# Tuning a minibinder against a ribonuclease HI family protein

The target is a ribonuclease HI family protein: MHVTIYSDGASRKNPGPAGAGAVLVDEEGNVLEELAKYLGIATNNQAEYQGAILGLEKALEMGVKRVKLRADSQLMIRQIRGEYRVKNPALKPLYDRVMMLLSRFEGYDPPEHIRREQNREADAQANRAIDEYERDRQEAS

The starting minibinder: LRRLLRRMRHLSPTLRFRLRQFVGAVLNRAEERAGGGSSDSDDDAEPFDESAAVTSEDFDELWRQFLASRPGNLSAAQRRRIYRLMRRELLQ

Predicted starting complex, target first:
Amino acid sequence: MHVTIYSDGASRKNPGPAGAGAVLVDEEGNVLEELAKYLGIATNNQAEYQGAILGLEKALEMGVKRVKLRADSQLMIRQIRGEYRVKNPALKPLYDRVMMLLSRFEGYDPPEHIRREQNREADAQANRAIDEYERDRQEAS
Amino acid sequence: LRRLLRRMRHLSPTLRFRLRQFVGAVLNRAEERAGGGSSDSDDDAEPFDESAAVTSEDFDELWRQFLASRPGNLSAAQRRRIYRLMRRELLQ
């Protein structure tokens, strides 16, 4: 089974309240999973990585054999492709985690940088995570 | 780094991509060992520094991980040739 992972991260300030989003799609275009996770306080770059991790972890749980990661973060995609270096110590463990997760699949296509317009569903999930957390906090106060 | 990748242009696009990832992992490890640069995120968007170096132990660990990830259809002779080339180019 081959799955495309659309991932995104959002932060309301940089750093600030942040969310990770991922949408898993099969070869026929069917949405298999829509994932959202509140991250607490994080930067935009940290949230982008967490979105990729969220999608990759779910794909492994589902027994997916091959994946293609798509995201609108050029920095993250080029770092994962080995084209840009990872100097930031806050990003290095996240980069290492992504590389470890990718190695567990039977294979993967080169991660692809896509335009923001092509990543709207993943962006919506990342923002939903933040919105739901903030709504729940307000109701509890 | 470009010279190294050019010497491998005859390999399949998939294998070249996986080897580029391997080289990136080696160089990121070398920068981490050297104490890294600033934690400023502006530096993360830069290409790799040609002067980065890795220890023999780190290189061999990363090479084992690379092979364990099944990067492509490689004969034992091809593995040895690529290993020797990469080691020569990435260790100082």
């Amino acid at each position: 089974m081959h799955v495309t992972i659309y991932s995104d991260g959002a932060s309301r300030k940089n750093p600030g309240p942040a969310g990770a989003g991922a949408v898993l799609v099969d070869e026929e275009g069917n949405v298999l999973e829509e994932l959202a996770k509140y991250l607490g306080i994080a930067t935009n770059n940290q949230a982008e990585y967490q979105g990729a991790i969220l999608g990759l972890e779910k794909a492994l749980e589902m027994g997916v054999k091959r994946v293609k990661l798509r995201a609108d973060s050029q920095l993250m995609i080029r770092q994962i492709r080995g084209e840009y270096r990872v100097k930031n110590p806050a990003l290095k463990p996240l980069y290492d985690r992504v590389m470890m997760l990718l190695s567990r699949f039977e294979g993967y296509d080169p991660p692809e940088h896509i335009r923001r317009e092509q990543n709207r569903e993943a962006d919506a999930q990342a923002n939903r995570a933040i919105d739901e957390y903030e709504r729940d906090r307000q109701e509890a106060s | 780094l470009r010279r190294l990748l050019r010497r491998m242009r005859h390999l399949s696009p998939t294998l070249r991509f996986r080897l580029r990832q391997f080289v990136g992992a080696v160089l990121n490890r070398a920068e981490e060992r050297a104490g890294g640069g600033s934690s400023d995120s502006d530096d993360d968007a830069e290409p790799f520094d040609e002067s980065a170096a890795v220890t023999s132990e780190d290189f061999d660990e990363l090479w084992r991980q690379f092979l364990a990830s099944r990067p492509g259809n490689l004969s034992a002779a091809q593995r040895r040739r690529i290993y020797r080339l990469m080691r020569r180019e990435l260790l100082q």

Every structure and binding effect described here is computed, and none is measured.

## Round 1

Binder Asn28 hydrogen-bonds to target Tyr95 and the Val86 backbone, Ala45 rests on target Tyr84, and Asp49 and Arg70 graze the surface. Do p.Asn28Met, p.Ala45Glu, p.Asp49Glu and p.Arg70Glu improve or spoil binding? They are predicted to spoil it badly. No reliable complex emerges, perhaps partly because methionine cannot replace asparagine's hydrogen bonds.

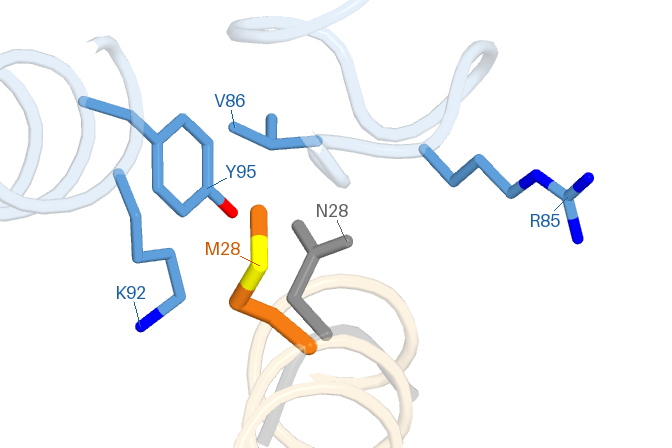
The p.Asn28Met mutation on the earlier pose, old side chain gray and new orange, with target Arg85, Val86, Lys92 and Tyr95 blue. Throughout, dashed lines are the polar contacts of just the one model drawn; the text follows the consensus of the predictions, so the two can differ.

## Round 2

Binder Phe17 sits against target Arg81, Tyr108, Pro110 and Pro111, Glu32 pairs with target Lys92, and Phe48 covers target Gly82 through Arg85. Do p.Phe17Leu, p.Glu32Asp and p.Phe48Leu cost anything? No, predicted binding holds, and the start remains the running best. Asp32 adds a salt bridge to target Arg85 and Leu48 a backbone hydrogen bond to target Glu83, possibly offsetting Leu17's reduced packing.

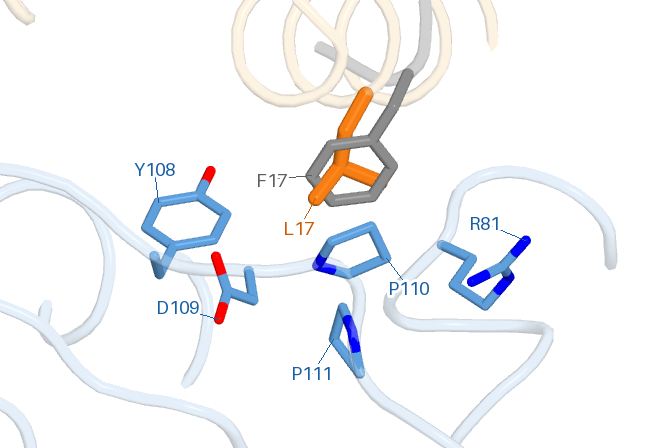
The p.Phe17Leu mutation beside target Arg81, Tyr108 and Pro110.

## Round 3

Binder Ser38, Ser41 and Asp44 skim the target, while Ser69 leans on its Ser103. Would a variant with p.Ser38Ile, p.Ser41Gln, p.Asp44Glu and p.Ser69Met bind more weakly or more strongly? More weakly, by prediction. Ile38 reaches target Pro89 and Met69 reaches target Tyr108, so the contacts don't explain the decline.

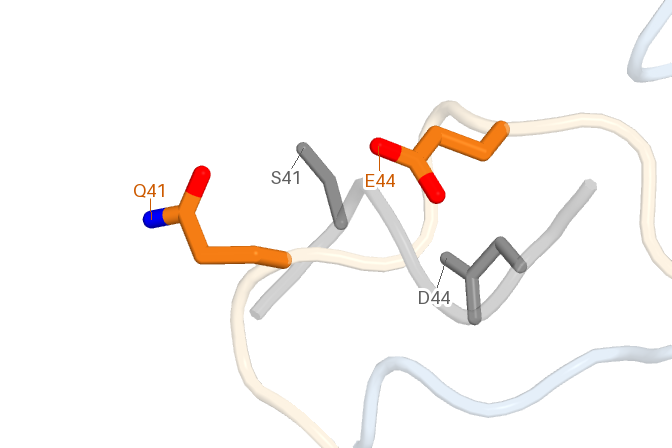
The p.Asp44Glu and p.Ser41Gln mutations, old binder overlaid on the new pose, with no target residue close enough to draw.

## Round 4

Binder Arg18 hydrogen-bonds to target Tyr108, and Ala45 touches target Tyr84. Are p.Arg18Ala and p.Ala45Leu a gain, a loss or neutral? A large predicted loss. The binder finds no convincing placement, plausibly because alanine cannot make arginine's bond, though either mutation could be responsible.

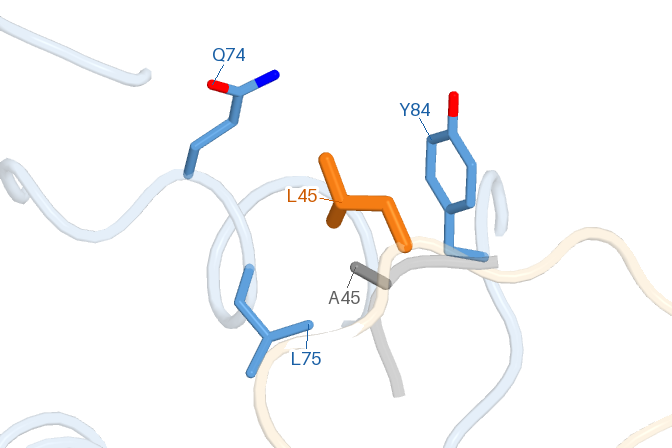
The p.Ala45Leu mutation with target Gln74, Leu75 and Tyr84.

## Round 5

Binder Glu32 forms a salt bridge with target Lys92, while Asp43 has no lasting partner. Do p.Glu32Leu and p.Asp43Phe help or hurt? They hurt modelled binding. Leu32 still touches that lysine and Phe43 finds target Leu75, but greasy contact may not repay the lost charge pair.

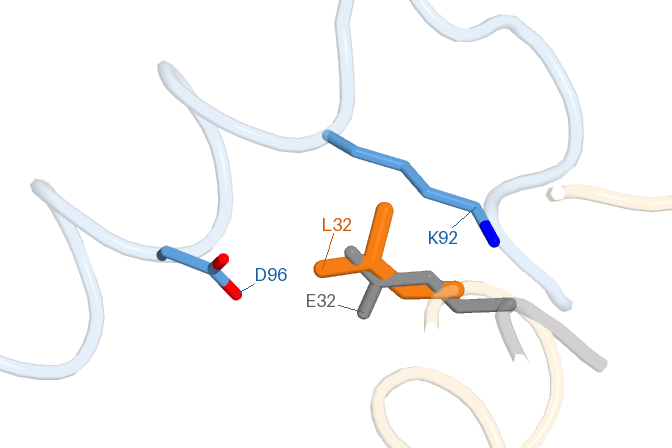
The p.Glu32Leu mutation near target Lys92 and Asp96.

## Round 6

Binder Phe17, Asn28 and Phe48 meet the target around Tyr108, Val86 and Tyr84, respectively. Is there a price for p.Phe17Val, p.Asn28Gln and p.Phe48Leu? Yes, predicted binding falls steeply, leaving no dependable structure. Leu48 is tolerated in round 2, so suspicion falls on the small valine or the combination.

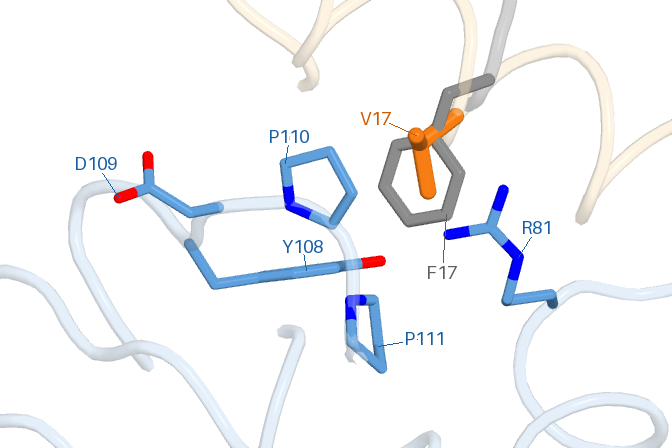
The p.Phe17Val mutation beside target Arg81, Tyr108 and Pro110.

## Round 7

Binder Asn28 bonds to target Val86 and Tyr95, Glu32 pairs with target Lys92, and Ser69 touches target Ser103. Is binding weaker or stronger with p.Asn28Ser, p.Glu32Asp and p.Ser69Ala? Weaker, the prediction says. Asp32 switches to target Arg85, Ala69 loses contact, and Ser28 seems too short to keep the hydrogen bonds.

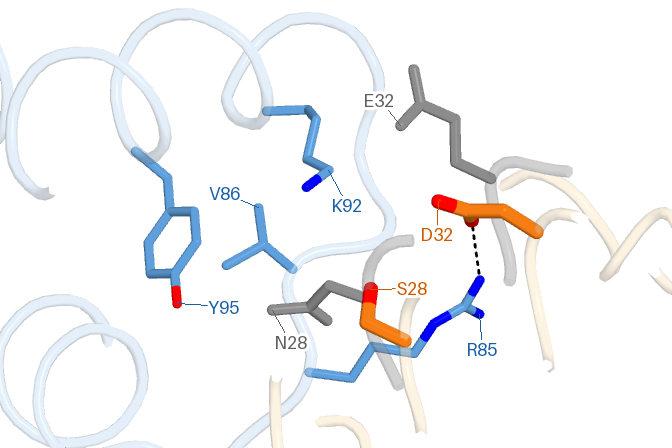
The p.Asn28Ser and p.Glu32Asp mutations with target Arg85, Val86, Lys92 and Tyr95.

## Round 8

Binder Gln21 hydrogen-bonds to target Tyr108 and the Ile80 backbone. Binder Glu32 and Glu46 pair with target Lys92 and Arg85, while Pro47 makes glancing contact. Gain, loss or neutral for p.Gln21Asn, p.Glu32Asp, p.Glu46Arg and p.Pro47Met? A heavy computed loss, with no trustworthy pose. Asn21 may fall short of its partners, and Arg46 probably repels target Arg85.

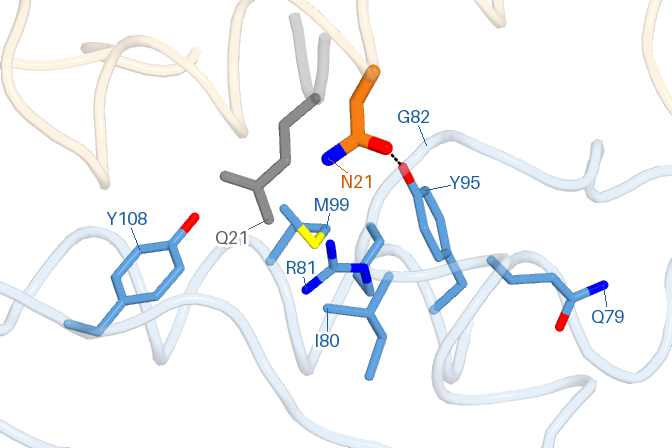
The p.Gln21Asn mutation among target Ile80, Arg81, Met99 and Tyr108.

## Round 9

Binder Phe17 nestles by target Tyr108, and Glu31 forms a salt bridge with target Arg85. Do p.Phe17Trp and p.Glu31Arg improve or spoil things? They spoil predicted binding severely, and the pose becomes uncertain. Tryptophan may be too bulky, and arginine would bring like charges together.

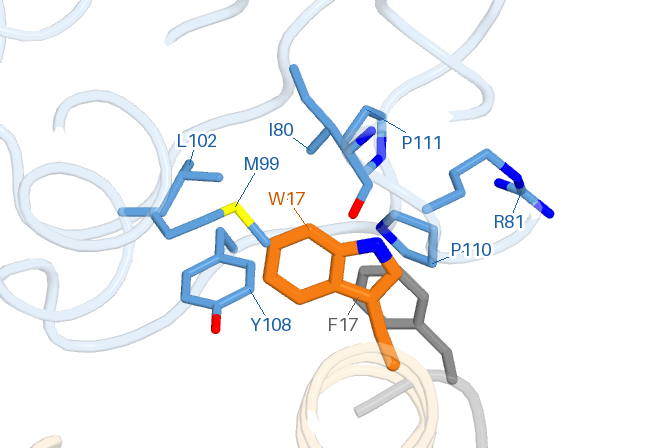
The p.Phe17Trp mutation among target Arg81, Met99, Tyr108 and Pro110.

## Round 10

Binder Glu31 pairs with target Arg85, and Phe48 lies along target Gly82 through Arg85. Do p.Glu31Met and p.Phe48Leu cost us binding? Yes, according to the model. Met31 keeps the packing but not the salt bridge, and Leu48 covers only target Tyr84 and Arg85. Either loss could matter.

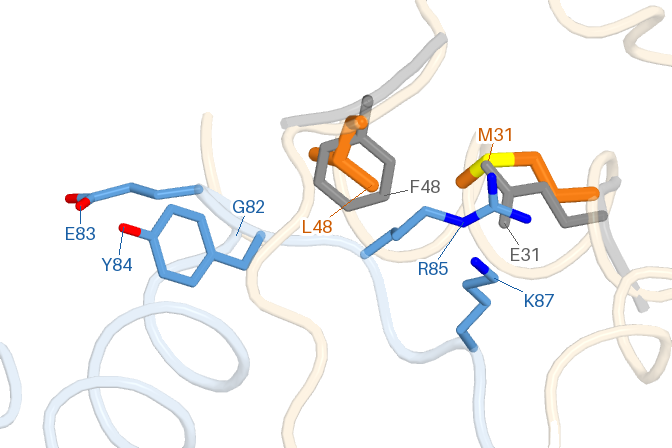
The p.Phe48Leu and p.Glu31Met mutations with target Gly82 through Arg85 and Lys87.

## Round 11

Binder Glu31 bridges to target Arg85, and little Ala45 reaches only target Tyr84. Would p.Glu31Met with p.Ala45Met make binding weaker or stronger? Stronger, by prediction, making this the running best. Met31 lies against target Arg85 and Lys87, while Met45 spans target Gln74, Leu75 and Tyr84. Its flexible, nonpolar chain plausibly fills that patch better, though neither mutation is tested alone.

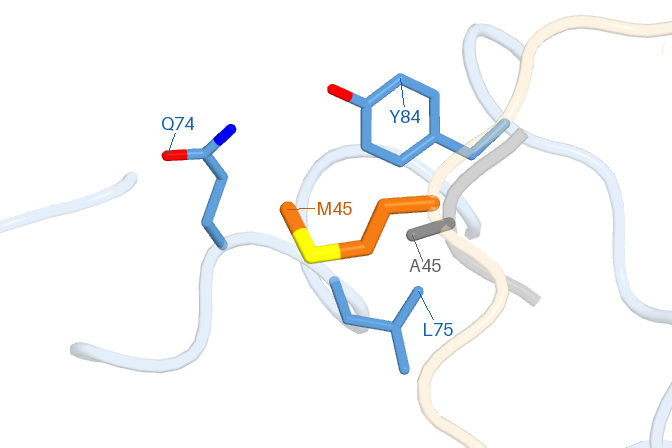
The p.Ala45Met mutation with target Gln74, Leu75 and Tyr84.

## Round 12

Binder Phe17 contacts target Arg81, Tyr108, Pro110 and Pro111, while Ser38 brushes target Lys87. Do p.Phe17Ile and p.Ser38Asp count as gain, loss or neutral? A predicted loss. Ile17 keeps only target Arg81 and Pro110, and Asp38 adds no firm contact, so thinner packing in this variant may be responsible.

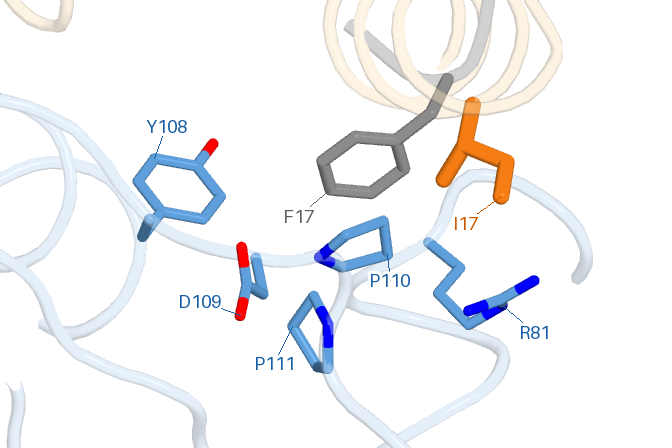
The p.Phe17Ile mutation beside target Arg81, Tyr108 and Pro110.

## Round 13

Binder Glu46 and Asp49 both pair with target Arg85, while Arg18 and Arg70 hydrogen-bond to target Tyr108 and Phe105, respectively. Do p.Arg18Glu, p.Glu46Tyr, p.Asp49Trp and p.Arg70Lys help or harm? They harm computed binding greatly, and no credible complex forms. Stripping the acids from around target Arg85 is one likely contributor.

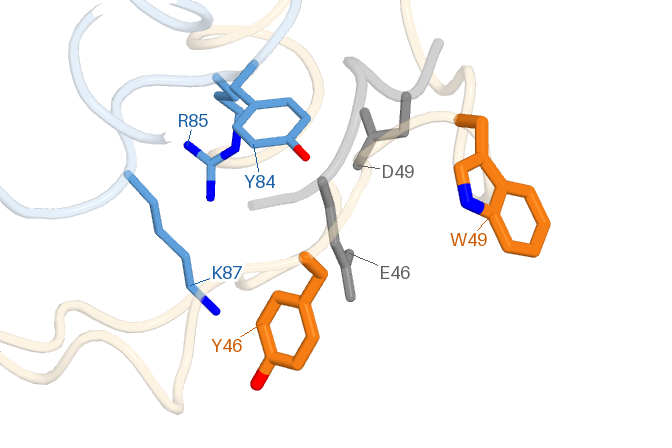
The p.Glu46Tyr and p.Asp49Trp mutations near target Tyr84, Arg85 and Lys87.

## Round 14

Binder Asp42 hydrogen-bonds to target Asn45, Phe48 covers target Glu83 through Arg85, and Gly36 and Asp43 hardly engage. Do we pay for p.Gly36Gln, p.Asp42Leu, p.Asp43Gln and p.Phe48Asn? Yes, predicted binding drops sharply. With no settled pose the cause is unclear, but polar asparagine may substitute poorly for a hydrophobic ring.

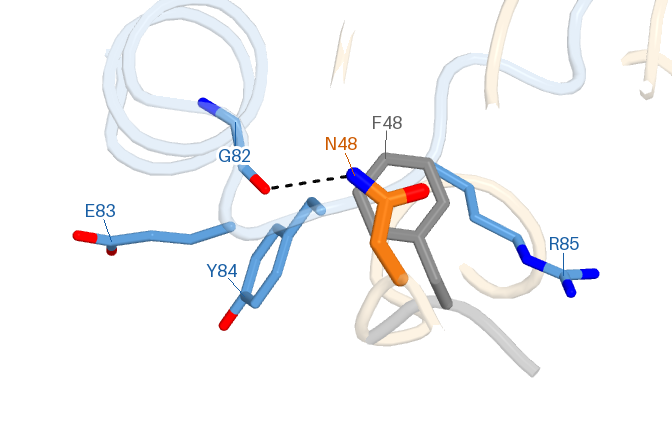
The p.Phe48Asn mutation beside target Gly82 through Arg85.

## Round 15

Binder Phe17, Arg20, Asn28 and Met45 meet the target at Tyr108, Gly82, Val86 and Leu75, respectively, among other contacts. Do p.Phe17Trp, p.Arg20Lys, p.Asn28Val and p.Met45Tyr weaken or strengthen binding? They are expected to weaken it drastically, leaving the placement unresolved. The bigger rings may crowd the interface, and valine's side chain cannot hydrogen-bond.

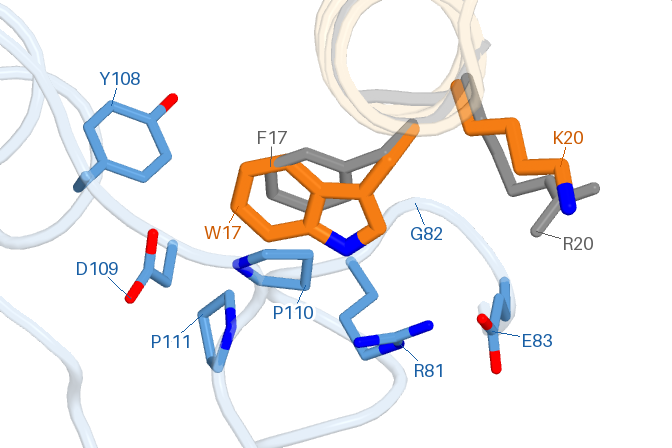
The p.Phe17Trp and p.Arg20Lys mutations on the earlier pose, with target Arg81, Gly82, Tyr108 and Pro110.

## Round 16

Binder Phe17 and Phe48 sit by target Tyr108 and Tyr84. Binder Glu32 pairs with target Lys92 but lies near the target's like-charged Asp96. Are p.Phe17Ile, p.Glu32Asp and p.Phe48Leu a gain, a loss or neutral? A predicted gain, and all three join the running best.

Asp32 bridges target Arg85 and Lys92, and its shorter chain may ease the repulsion. Leu48 makes a backbone hydrogen bond with target Glu83, and Ile17 retains target Tyr108, unlike in round 12. Each mutation also appears in a losing variant, so context seems to matter.

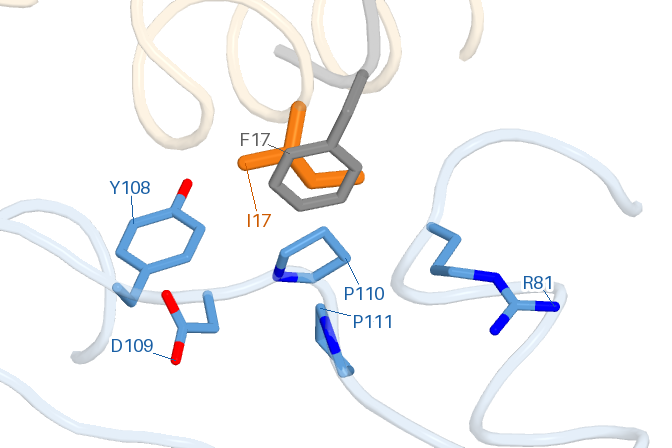
The p.Phe17Ile mutation with target Arg81 and Tyr108 through Pro111.

## Round 17

Binder Asn28 hydrogen-bonds to the target's Val86 backbone, and Ser41 grazes target Asn88. Do p.Asn28Gln and p.Ser41Asp improve or spoil binding? Neither, by prediction, so the running best stands. Asp41 finds no steady partner, while Gln28 keeps the backbone bond, suggesting that either amide can serve here.

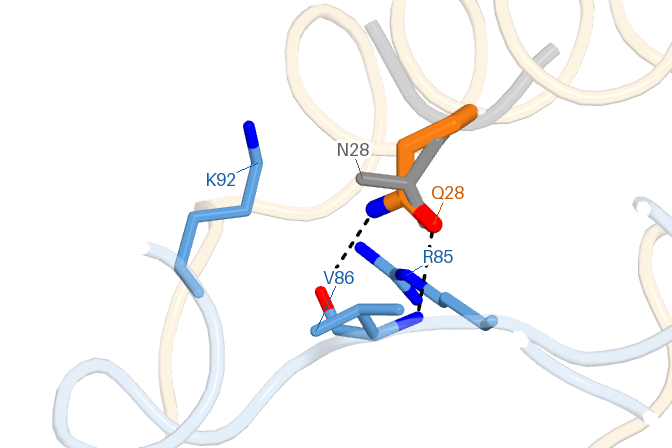
The p.Asn28Gln mutation near target Arg85, Val86 and Lys92.

## Round 18

Binder Thr14 touches target Gly107 and bonds to the Tyr108 backbone. Binder Ser38 rests on target Pro89, Asp44 skims the surface, and Ala52 has no stable contact. Do p.Thr14Ser, p.Ser38Asp, p.Asp44Glu and p.Ala52Val cost anything? No, modelled binding improves, and this becomes the running best.

Ser14 keeps the hydrogen bond, while the other new side chains contact little or nothing. Unchanged binder Asp43 now engages target Gln79, Val86 and Lys87, so the benefit may come indirectly from a repositioned loop.

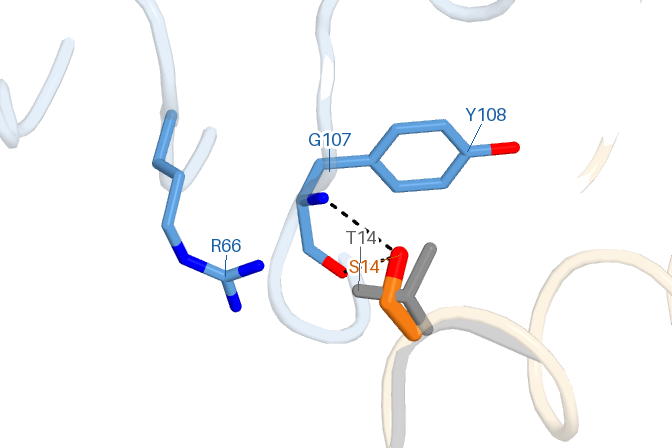
The p.Thr14Ser mutation with target Arg66, Gly107 and Tyr108.

## Round 19

Binder Gln21 bonds to target Ile80 and Tyr108, and Asp42 to target Asn45. Binder Asp40 brushes target Asn88, and Leu48 lines target Glu83 through Arg85. Is binding weaker or stronger with p.Gln21Arg, p.Asp40Asn, p.Asp42Val and p.Leu48Val? Far weaker, the model suggests, with no believable complex. Arginine may not fit glutamine's niche beside target Arg81, though the blame could be shared.

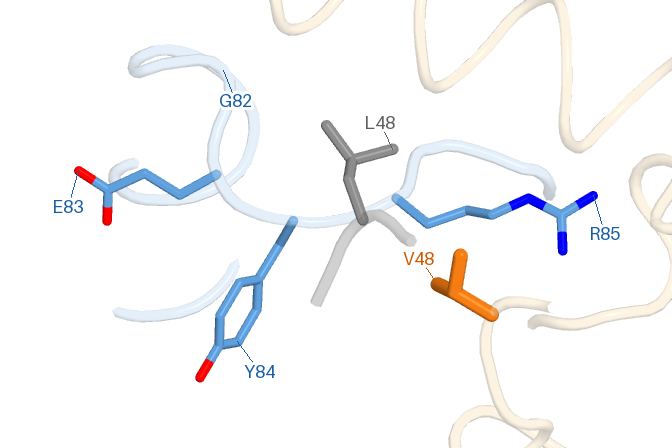
The p.Leu48Val mutation on the earlier pose, beside target Gly82 through Arg85.

## What this target wants

The overall best comes from round 18 and is predicted to bind far better than the start. It carries p.Thr14Ser, p.Phe17Ile, p.Glu31Met, p.Glu32Asp, p.Ser38Asp, p.Asp44Glu, p.Ala45Met, p.Phe48Leu and p.Ala52Val.

Its sequence: LRRLLRRMRHLSPSLRIRLRQFVGAVLNRAMDRAGGGDSDSDDEMEPLDESVAVTSEDFDELWRQFLASRPGNLSAAQRRRIYRLMRRELLQ

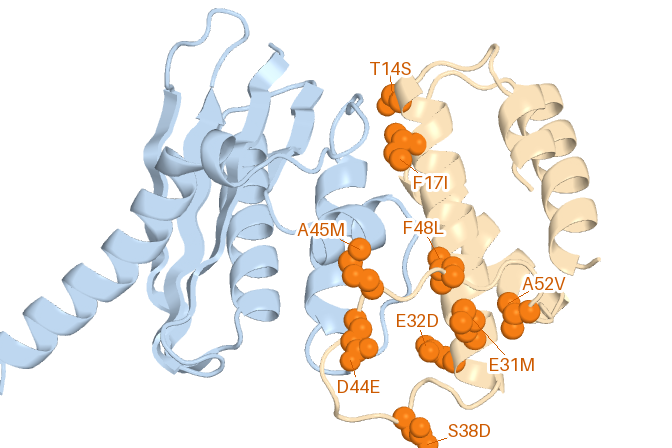
The final complex, target pale blue and binder pale orange, with side chains that differ from the start as orange spheres.

Because the mutations come in groups, preferences at single positions are inferences. On the binder's second helix, the predictions favor a medium-sized hydrophobic residue at 17, against target Tyr108 and Pro110, with Ser14, Arg18 and Gln21 supplying hydrogen bonds around it. They also favor an amide at 28 for the target's Val86 backbone and an acid at 32 between target Arg85 and Lys92. Methionine serves at 31, at least alongside Met45.

In the binder's loop, the predictions favor hydrogen-bonding aspartates at 42 and 43, methionine at 45 against target Leu75 and Tyr84, glutamate at 46 for target Arg85 and Lys87, and leucine or phenylalanine at 48. They argue against tryptophan or valine at 17, replacing Arg18 or Gln21, losing the amide at 28, small or polar residues at 48, and positive charges facing target Arg85.